# Designing a minibinder against a chagasin domain protein

The target, a proteinase inhibitor I42 chagasin domain-containing protein from Micromonosporaceae: MAELELDKDAAGGTHRAATGDTVVISLPETPTTGYRWALDAYDPQVLRLDGDEFSPAGAGLGAGGARRFRFVAVGPGTTPVRLARRREWVGGGAERFDTTVQVTDPDGA

The starting binder, a helical minibinder of 78 residues: SKLIENFIGFLMTELYRVVKNKKLMRELYKEAAKKEPKTPEEAIDIALKLFKKKDPKNYKKYSKKFRKKVEEILKLIQ

Computed backbone of the complex, before any changes:
């Protein structure tokens, strides 16, 4: 099984995976601002979310890094994956990430 | 400063994880920012004092967990 790694450059694209593959979406975040990436939409019949983790890229207050969302491709189909970076206790505007993942069965033929 | 003001936002995001009250978080943010803390430590102290004043029941219940989580994240980024 393979791992498909997507970053901010994957926005607006269509990316292919096979059932059983891992899909990791890695997005920049500065968590000490209180803005966090949140998952807004995906089809759970196509992708199963296994979780997310933050990986720092530097030190000090205001240092950024990457928030990584890990999925497993669990069925054939096409799904959007939509995330937004926001403070949950505030309504309104957010930075958005939108991509499309197309999952096929592994080709045994 | 903008850095410390953003840090107050971080404190509210972490507090929201244990106290699911958006109105309280917005009030705490506004009042803590108005006091113009100069360091992260000062901002934490102000936020905890305001939290205790506005919601003493949840302060008693969650203040230690909140502070521990904030310190863990700060150590991660040093």
């Amino acid at each position: 099984m393979a791992e498909l790694e997507l970053d901010k450059d994957a926005a607006g694209g269509t990316h292919r995976a096979a059932t059983g593959d891992t899909v990791v979406i890695s997005l920049p975040e500065t968590p000490t601002t209180g803005y966090r990436w949140a998952l807004d939409a995906y089809d759970p019949q196509v992708l199963r979310l296994d979780g997310d983790e933050f990986s720092p890229a530097g030190a000090g207050l205001g240092a950024g890094g990457a928030r990584r969302f890990r999925f497993v491709a669990v069925g054939p189909g096409t799904t959007p994956v939509r995330l937004a970076r926001r403070r949950e206790w505030v309504g309104g505007g957010a930075e958005r990430f939108d991509t499309t993942v197309q999952v096929t069965d592994p080709d045994g033929a | 400063s903008k850095l410390i003001e953003n840090f107050i936002g971080f404190l509210m995001t972490e507090l929201y994880r244990v106290v699911k009250n958006k109105k309280l978080m917005r009030e705490l943010y506004k009042e803590a920012a108005k006091k113009e803390p100069k360091t992260p430590e000062e901002a934490i102290d102000i936020a905890l004092k305001l939290f205790k004043k506005k919601d003493p029941k949840n302060y008693k219940k969650y203040s230690k967990k909140f502070r521990k989580k904030v310190e863990e994240i700060l150590k991660l980024i040093q």

The site has three main parts. Target residues P31 to R36 face the binder's first helix. A target loop carrying R87, E88 and W89 meets helices 1 and 2, which surround the tryptophan. A glycine-rich target loop presents G60 and L61 to helices 1, 3 and 4, with F54 and P56 on the strand leading into it. Every structure and effect on binding described here comes from computation rather than experiment. Each variant is built on the running best and compared with it.

1. Is the P40A variant worth pursuing for binding? Yes, it is predicted to bind better. Proline in binder helix 3 rests against target L61, whereas alanine only grazes it, so the contacts do not explain the gain. Alanine may let the helix settle more comfortably. P40A joins the running best.

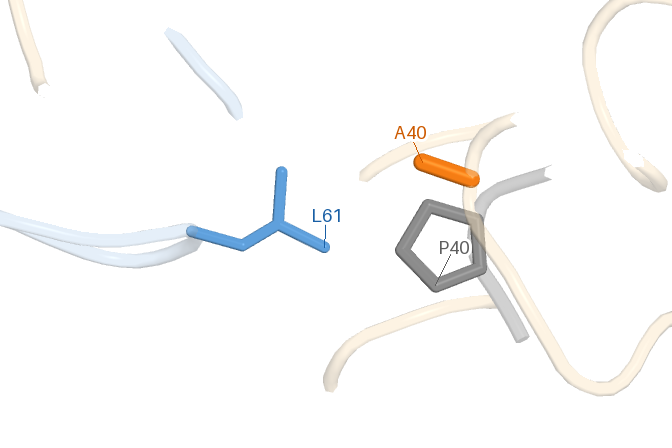
P40A beside target L61, with the old side chain gray, the new one orange and the target blue. These views use one predicted model apiece and draw its polar contacts as dashes; the text counts only contacts that most of the models share.

2. What's the likely effect of E14Q? A predicted loss in binding. The glutamate in helix 1 forms a salt bridge with target R36. Glutamine is similar in size but uncharged and keeps no lasting contact, which suggests that the charge matters here. The running best retains E14.

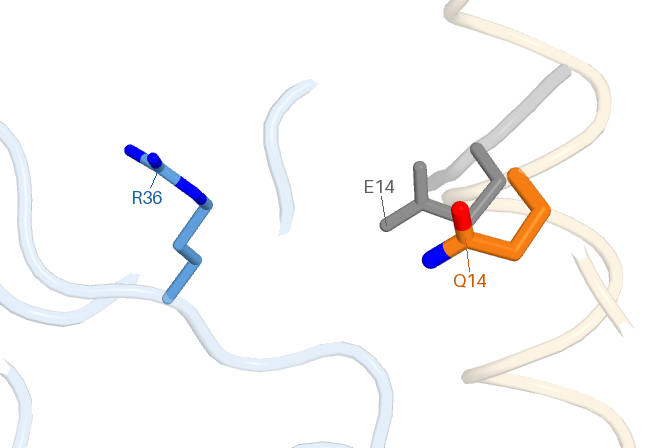
E14Q with target R36.

3. Is binding impaired by K22R? No, in the model it's preserved. Both side chains lie against target W89 from helix 2, and arginine adds a hydrogen bond to the backbone of target E88. That bond may be worth little more than the bonds to water it replaces. K22 stays.

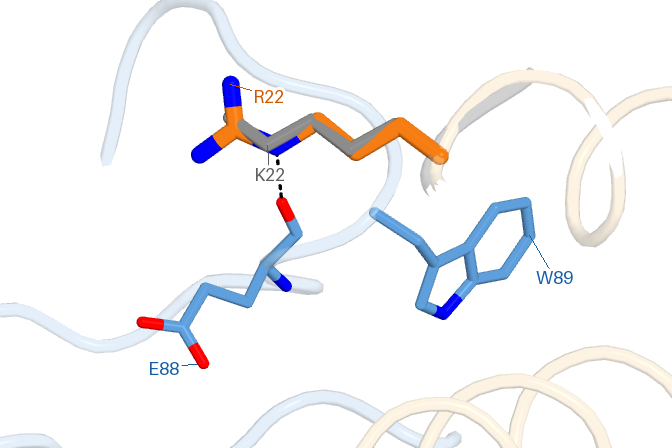
K22R with target E88 and W89.

4. Is Y16L/L74F deleterious to binding? Yes, it is computed to be. Leucine at 16 in helix 1 touches target E88 and W89, as tyrosine does, and binder K22 gains contact with E88. Position 74 in helix 4 hardly reaches target L61 either way. The broad tyrosine ring may cover the loop better, or phenylalanine may crowd the binder. Neither mutation is kept.

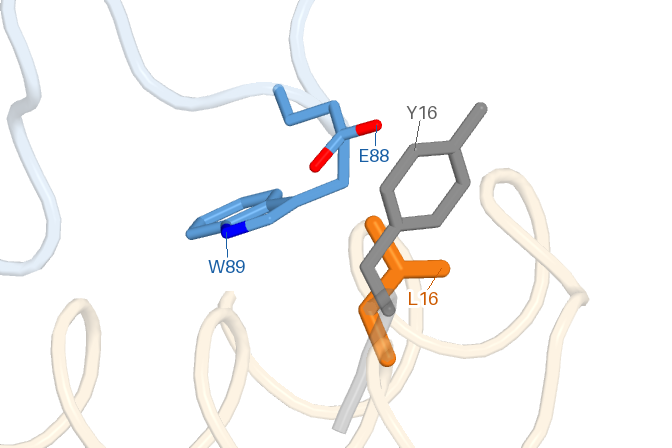
Y16L with target E88 and W89.

5. Is F10Y/M12F worth pursuing? No, it is predicted to bind worse. In helix 1, tyrosine extends the contact at position 10 from target T32 to T33 and G34, while position 12 remains against target W89. Touching more residues need not mean fitting better: burying a hydroxyl could be costly, as could trading a pliable methionine for a rigid ring. Both are dropped.

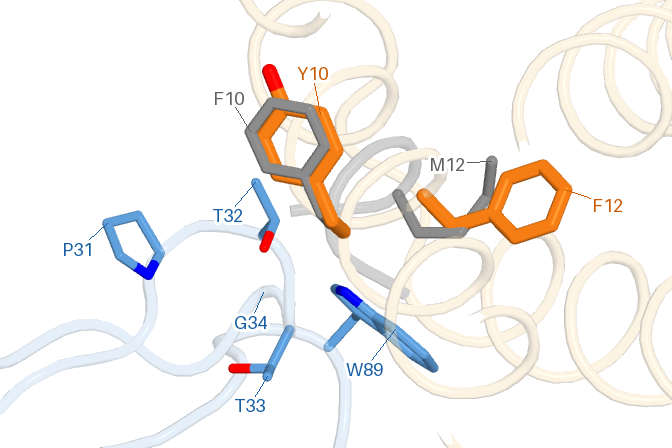
F10Y/M12F with target P31, T32, T33, G34 and W89.

6. What should we expect from M12F/Q78I? A large loss in computed binding. Position 12 still meets target W89. At the binder's end, a glutamine that skims target A59 becomes an isoleucine against target G60, and binder I77 gains contact with target T32. These contacts offer no clear cause. M12F now appears in two losing variants, which casts suspicion on it without isolating it. The running best stands.

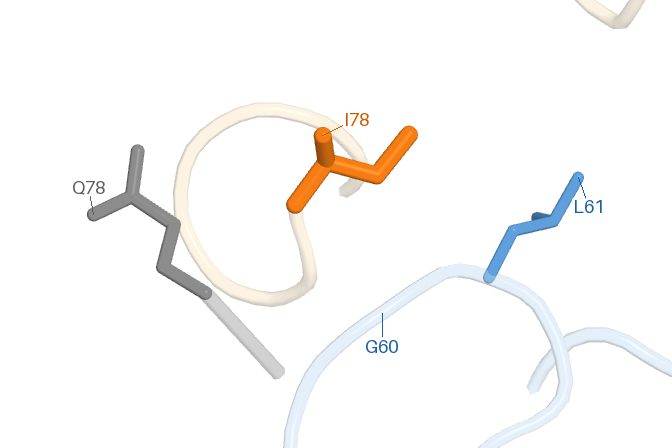
Q78I with target G60 and L61.

7. Does N6P impair binding? Yes, severely, according to the prediction. Position 6 still touches target T33, but binder L3 loses its hold on target L61. Proline lacks the backbone hydrogen that helical bonding requires, so it plausibly distorts this end of helix 1. N6 stays.

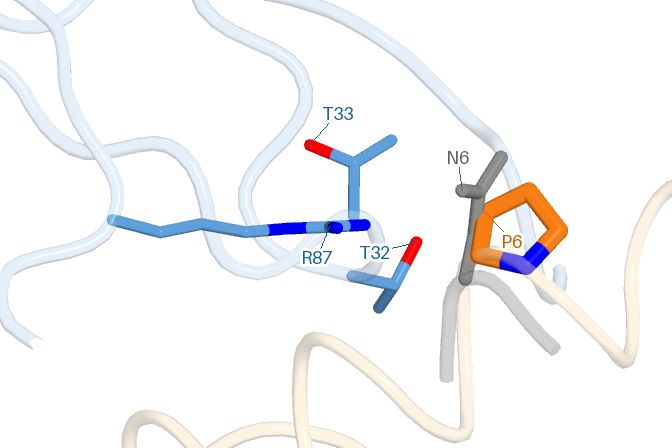
N6P with target T32, T33 and R87.

8. Is N6F/E14S deleterious to binding? Yes, the predicted loss is large. Beforehand, binder N6 lies against target T33 and binder E14 pairs with target R36. Afterwards, the binder cannot be placed reliably, so there are no new contacts to read. Removing the charge may hurt, as with E14Q, and a bulky ring at 6 may add to the cost. The pair is discarded.

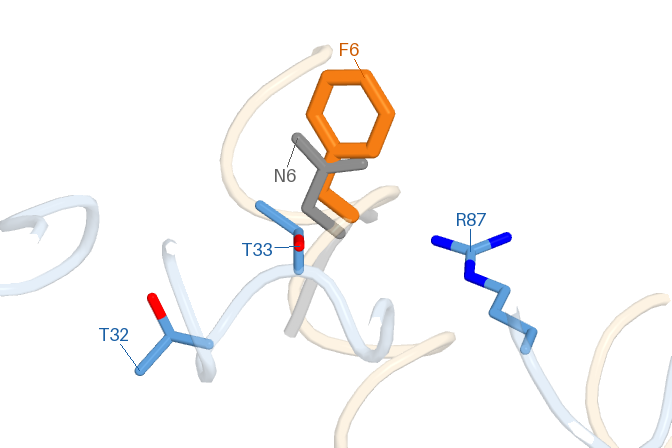
N6F with target T32, T33 and R87.

9. Is the M25I/I73F variant worth pursuing? Yes, its modelled binding is better. Position 25 in helix 2 keeps its contact with target W89. In helix 4, isoleucine at 73 scarcely reaches target R36, whereas phenylalanine lies against target P31, T32 and F54. Binder F7 also gains a backbone-to-backbone hydrogen bond with target T32, and binder I77 reaches target L61. An aromatic ring suits a surface of proline and phenylalanine, although the two mutations' shares cannot be separated. Both enter the running best.

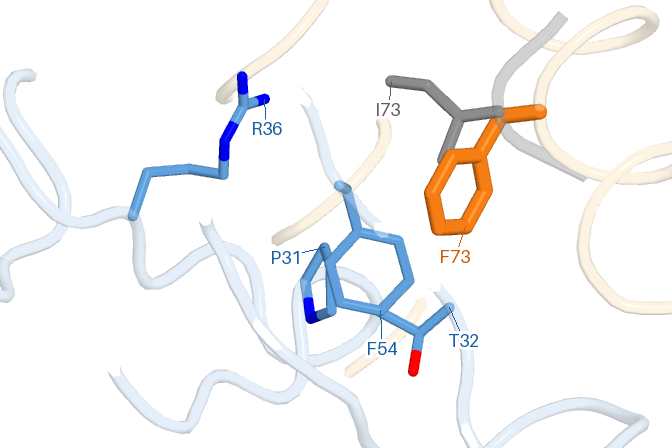
I73F with target P31, T32, R36 and F54.

10. What's the likely effect of F10R? A steep fall in predicted binding. Phenylalanine sits against target T32, and with arginine the model finds no convincing arrangement of the complex. Taken with the variant containing F10Y, this suggests that the spot prefers a wholly nonpolar side chain. F10 remains.

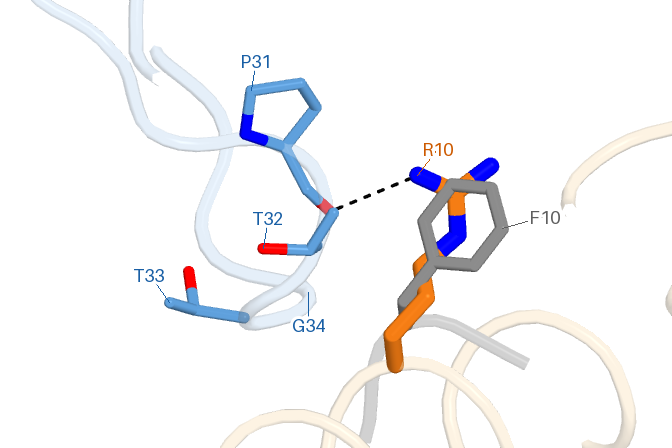
F10R with target P31, T32, T33 and G34.

11. Is binding impaired by G9A/A33K? Not at all; it's predicted to be enhanced. Glycine at 9 only brushes the target, while alanine nestles against target R87 and W89, and binder N6 gains a hydrogen bond to R87. Binder position 33, in helix 2, makes no lasting contact before or after. The added methyl may fill a small gap and steady helix 1, though the lysine could contribute indirectly. Both are carried forward.

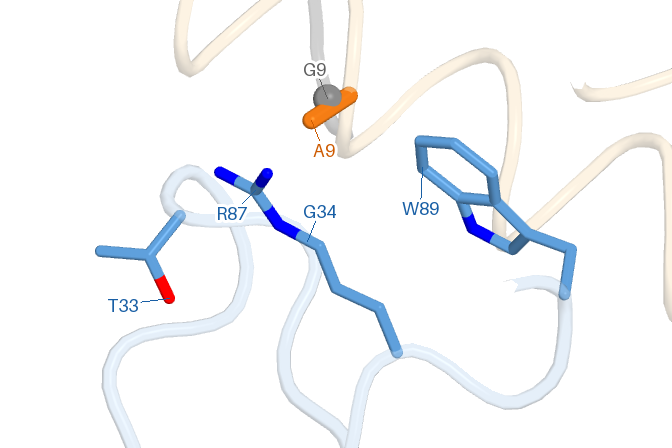
G9A with target T33, G34, R87 and W89.

12. Is E14Q/R17D deleterious to binding? No, it is computed to be about neutral. Binder E14 by now has only slight contact with target R36, so glutamine, which has none that lasts, may give up less than before. Further along helix 1, aspartate at 17 replaces an arginine lying against the like-charged R36 and forms a salt bridge with it, but sits near the negative target E88. Gains and costs may cancel. The running best is unchanged.

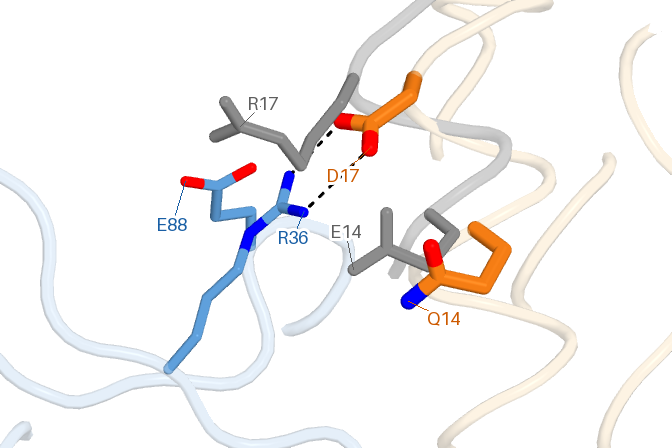
E14Q/R17D with target R36 and E88.

13. Is L3Y/L74Y worth pursuing for binding? No, it is expected to bind worse. Position 3 in helix 1 keeps its contact with target L61, and position 74 goes from grazing that leucine to resting on it. The contacts leave the loss unexplained, though larger, polar-tipped rings may fit poorly around L61. Both binder leucines stay.

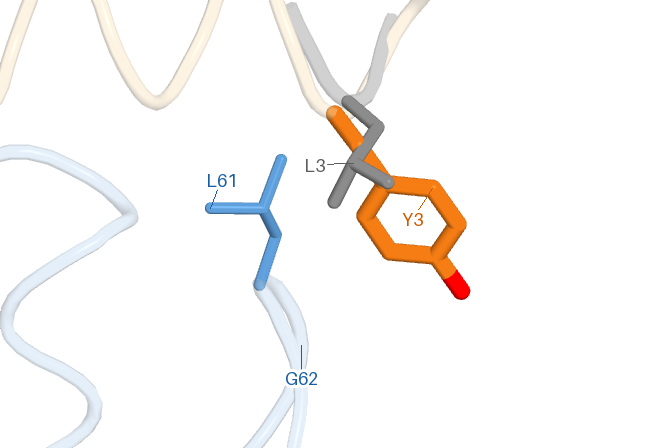
L3Y with target L61 and G62.

14. What is K49E likely to do? The prediction shows no real change in binding. Neither lysine nor glutamate at this helix 3 position engages the target, which probably explains why reversing the charge matters so little. It is not adopted.

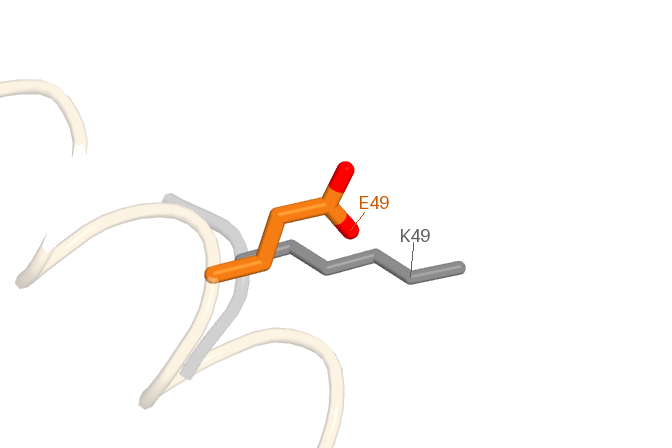
K49E, with no target residue near enough to be drawn.

15. Is binding impaired by F7W/I77V? Yes, and greatly in the model. Tryptophan at 7 touches target T32 and L61 but lacks the backbone hydrogen bond that phenylalanine makes with T32. Valine at 77 keeps the backbone bond to target G60 yet loses target L61 and A63. The bond from binder N6 to target R87 also disappears. The larger ring may shift helix 1 while the shorter valine leaves a gap. Neither is kept.

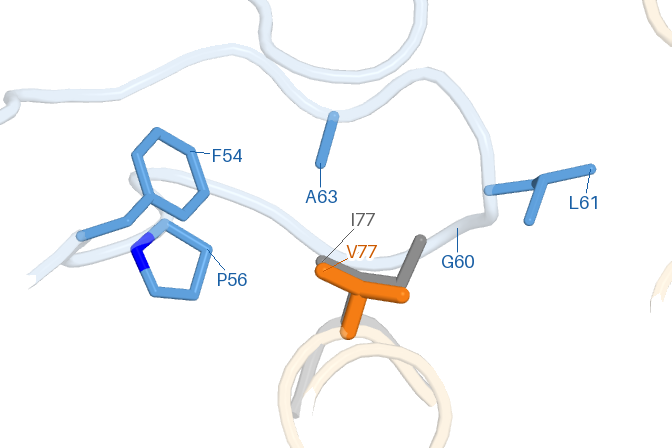
I77V with target F54, P56, G60, L61 and A63.

16. Is I4V/Y29K deleterious to binding? Yes, it is predicted to be strongly so. Position 4 in helix 1 gives up a faint contact with target L61. Lysine at 29 in helix 2 still touches target W89, but binder A9 loses that tryptophan and binder N6 loses its bond to target R87. A flexible, charged chain may be a poor substitute for a ring beside W89, though valine could also loosen the binder's core. The running best stands.

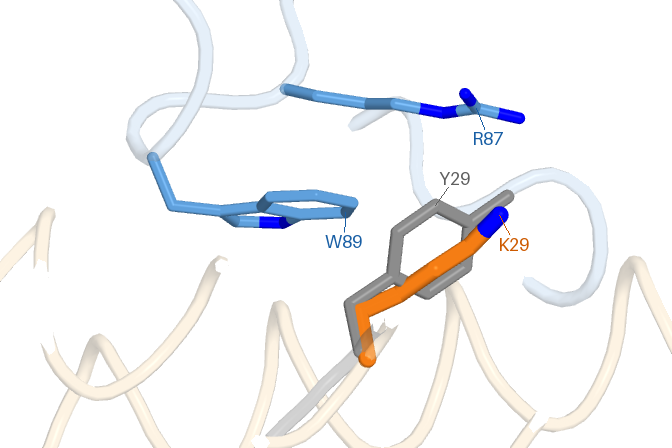
Y29K with target R87 and W89.

The best design overall carries G9A/M25I/A33K/P40A/I73F. It is predicted to bind far better than the start, and its interface is modelled with confidence.

Its sequence: SKLIENFIAFLMTELYRVVKNKKLIRELYKEAKKKEPKTAEEAIDIALKLFKKKDPKNYKKYSKKFRKKVEEFLKLIQ

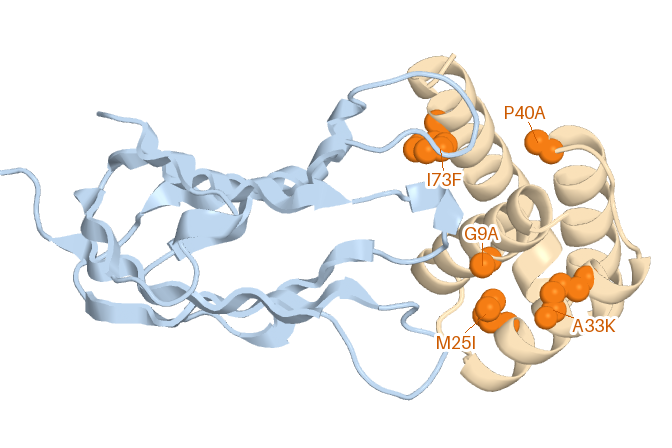
The final complex, with the target pale blue, the binder pale orange and side chains that differ from the start as orange spheres.

So what does this target want from a binder? Around target W89, the predictions favor a largely nonpolar enclosure: a small A9, aliphatic M12 and I25, and aromatic Y16 and Y29, with hydrogen bonds from binder T13 and R26 and either lysine or arginine at 22. At target P31 and T32 they favor phenylalanines at binder positions 10 and 73, supported by a backbone bond from binder F7, while binder N6 bonds to target R87. At the target's G60 and L61 loop, they favor binder L3, F7, a small A40 and an I77 that supplies both a backbone bond and side-chain contact.

An acidic partner for target R36 appears to help in some settings, but nearby target E88 may offset the benefit. The predictions argue against proline at binder position 6 and arginine at 10. Less certainly, because the mutations come in pairs, they also discourage new or larger rings at 3, 6, 7, 12 and 74, a hydroxyl at 10, a shorter side chain at 77, and giving up the tyrosines at 16 and 29.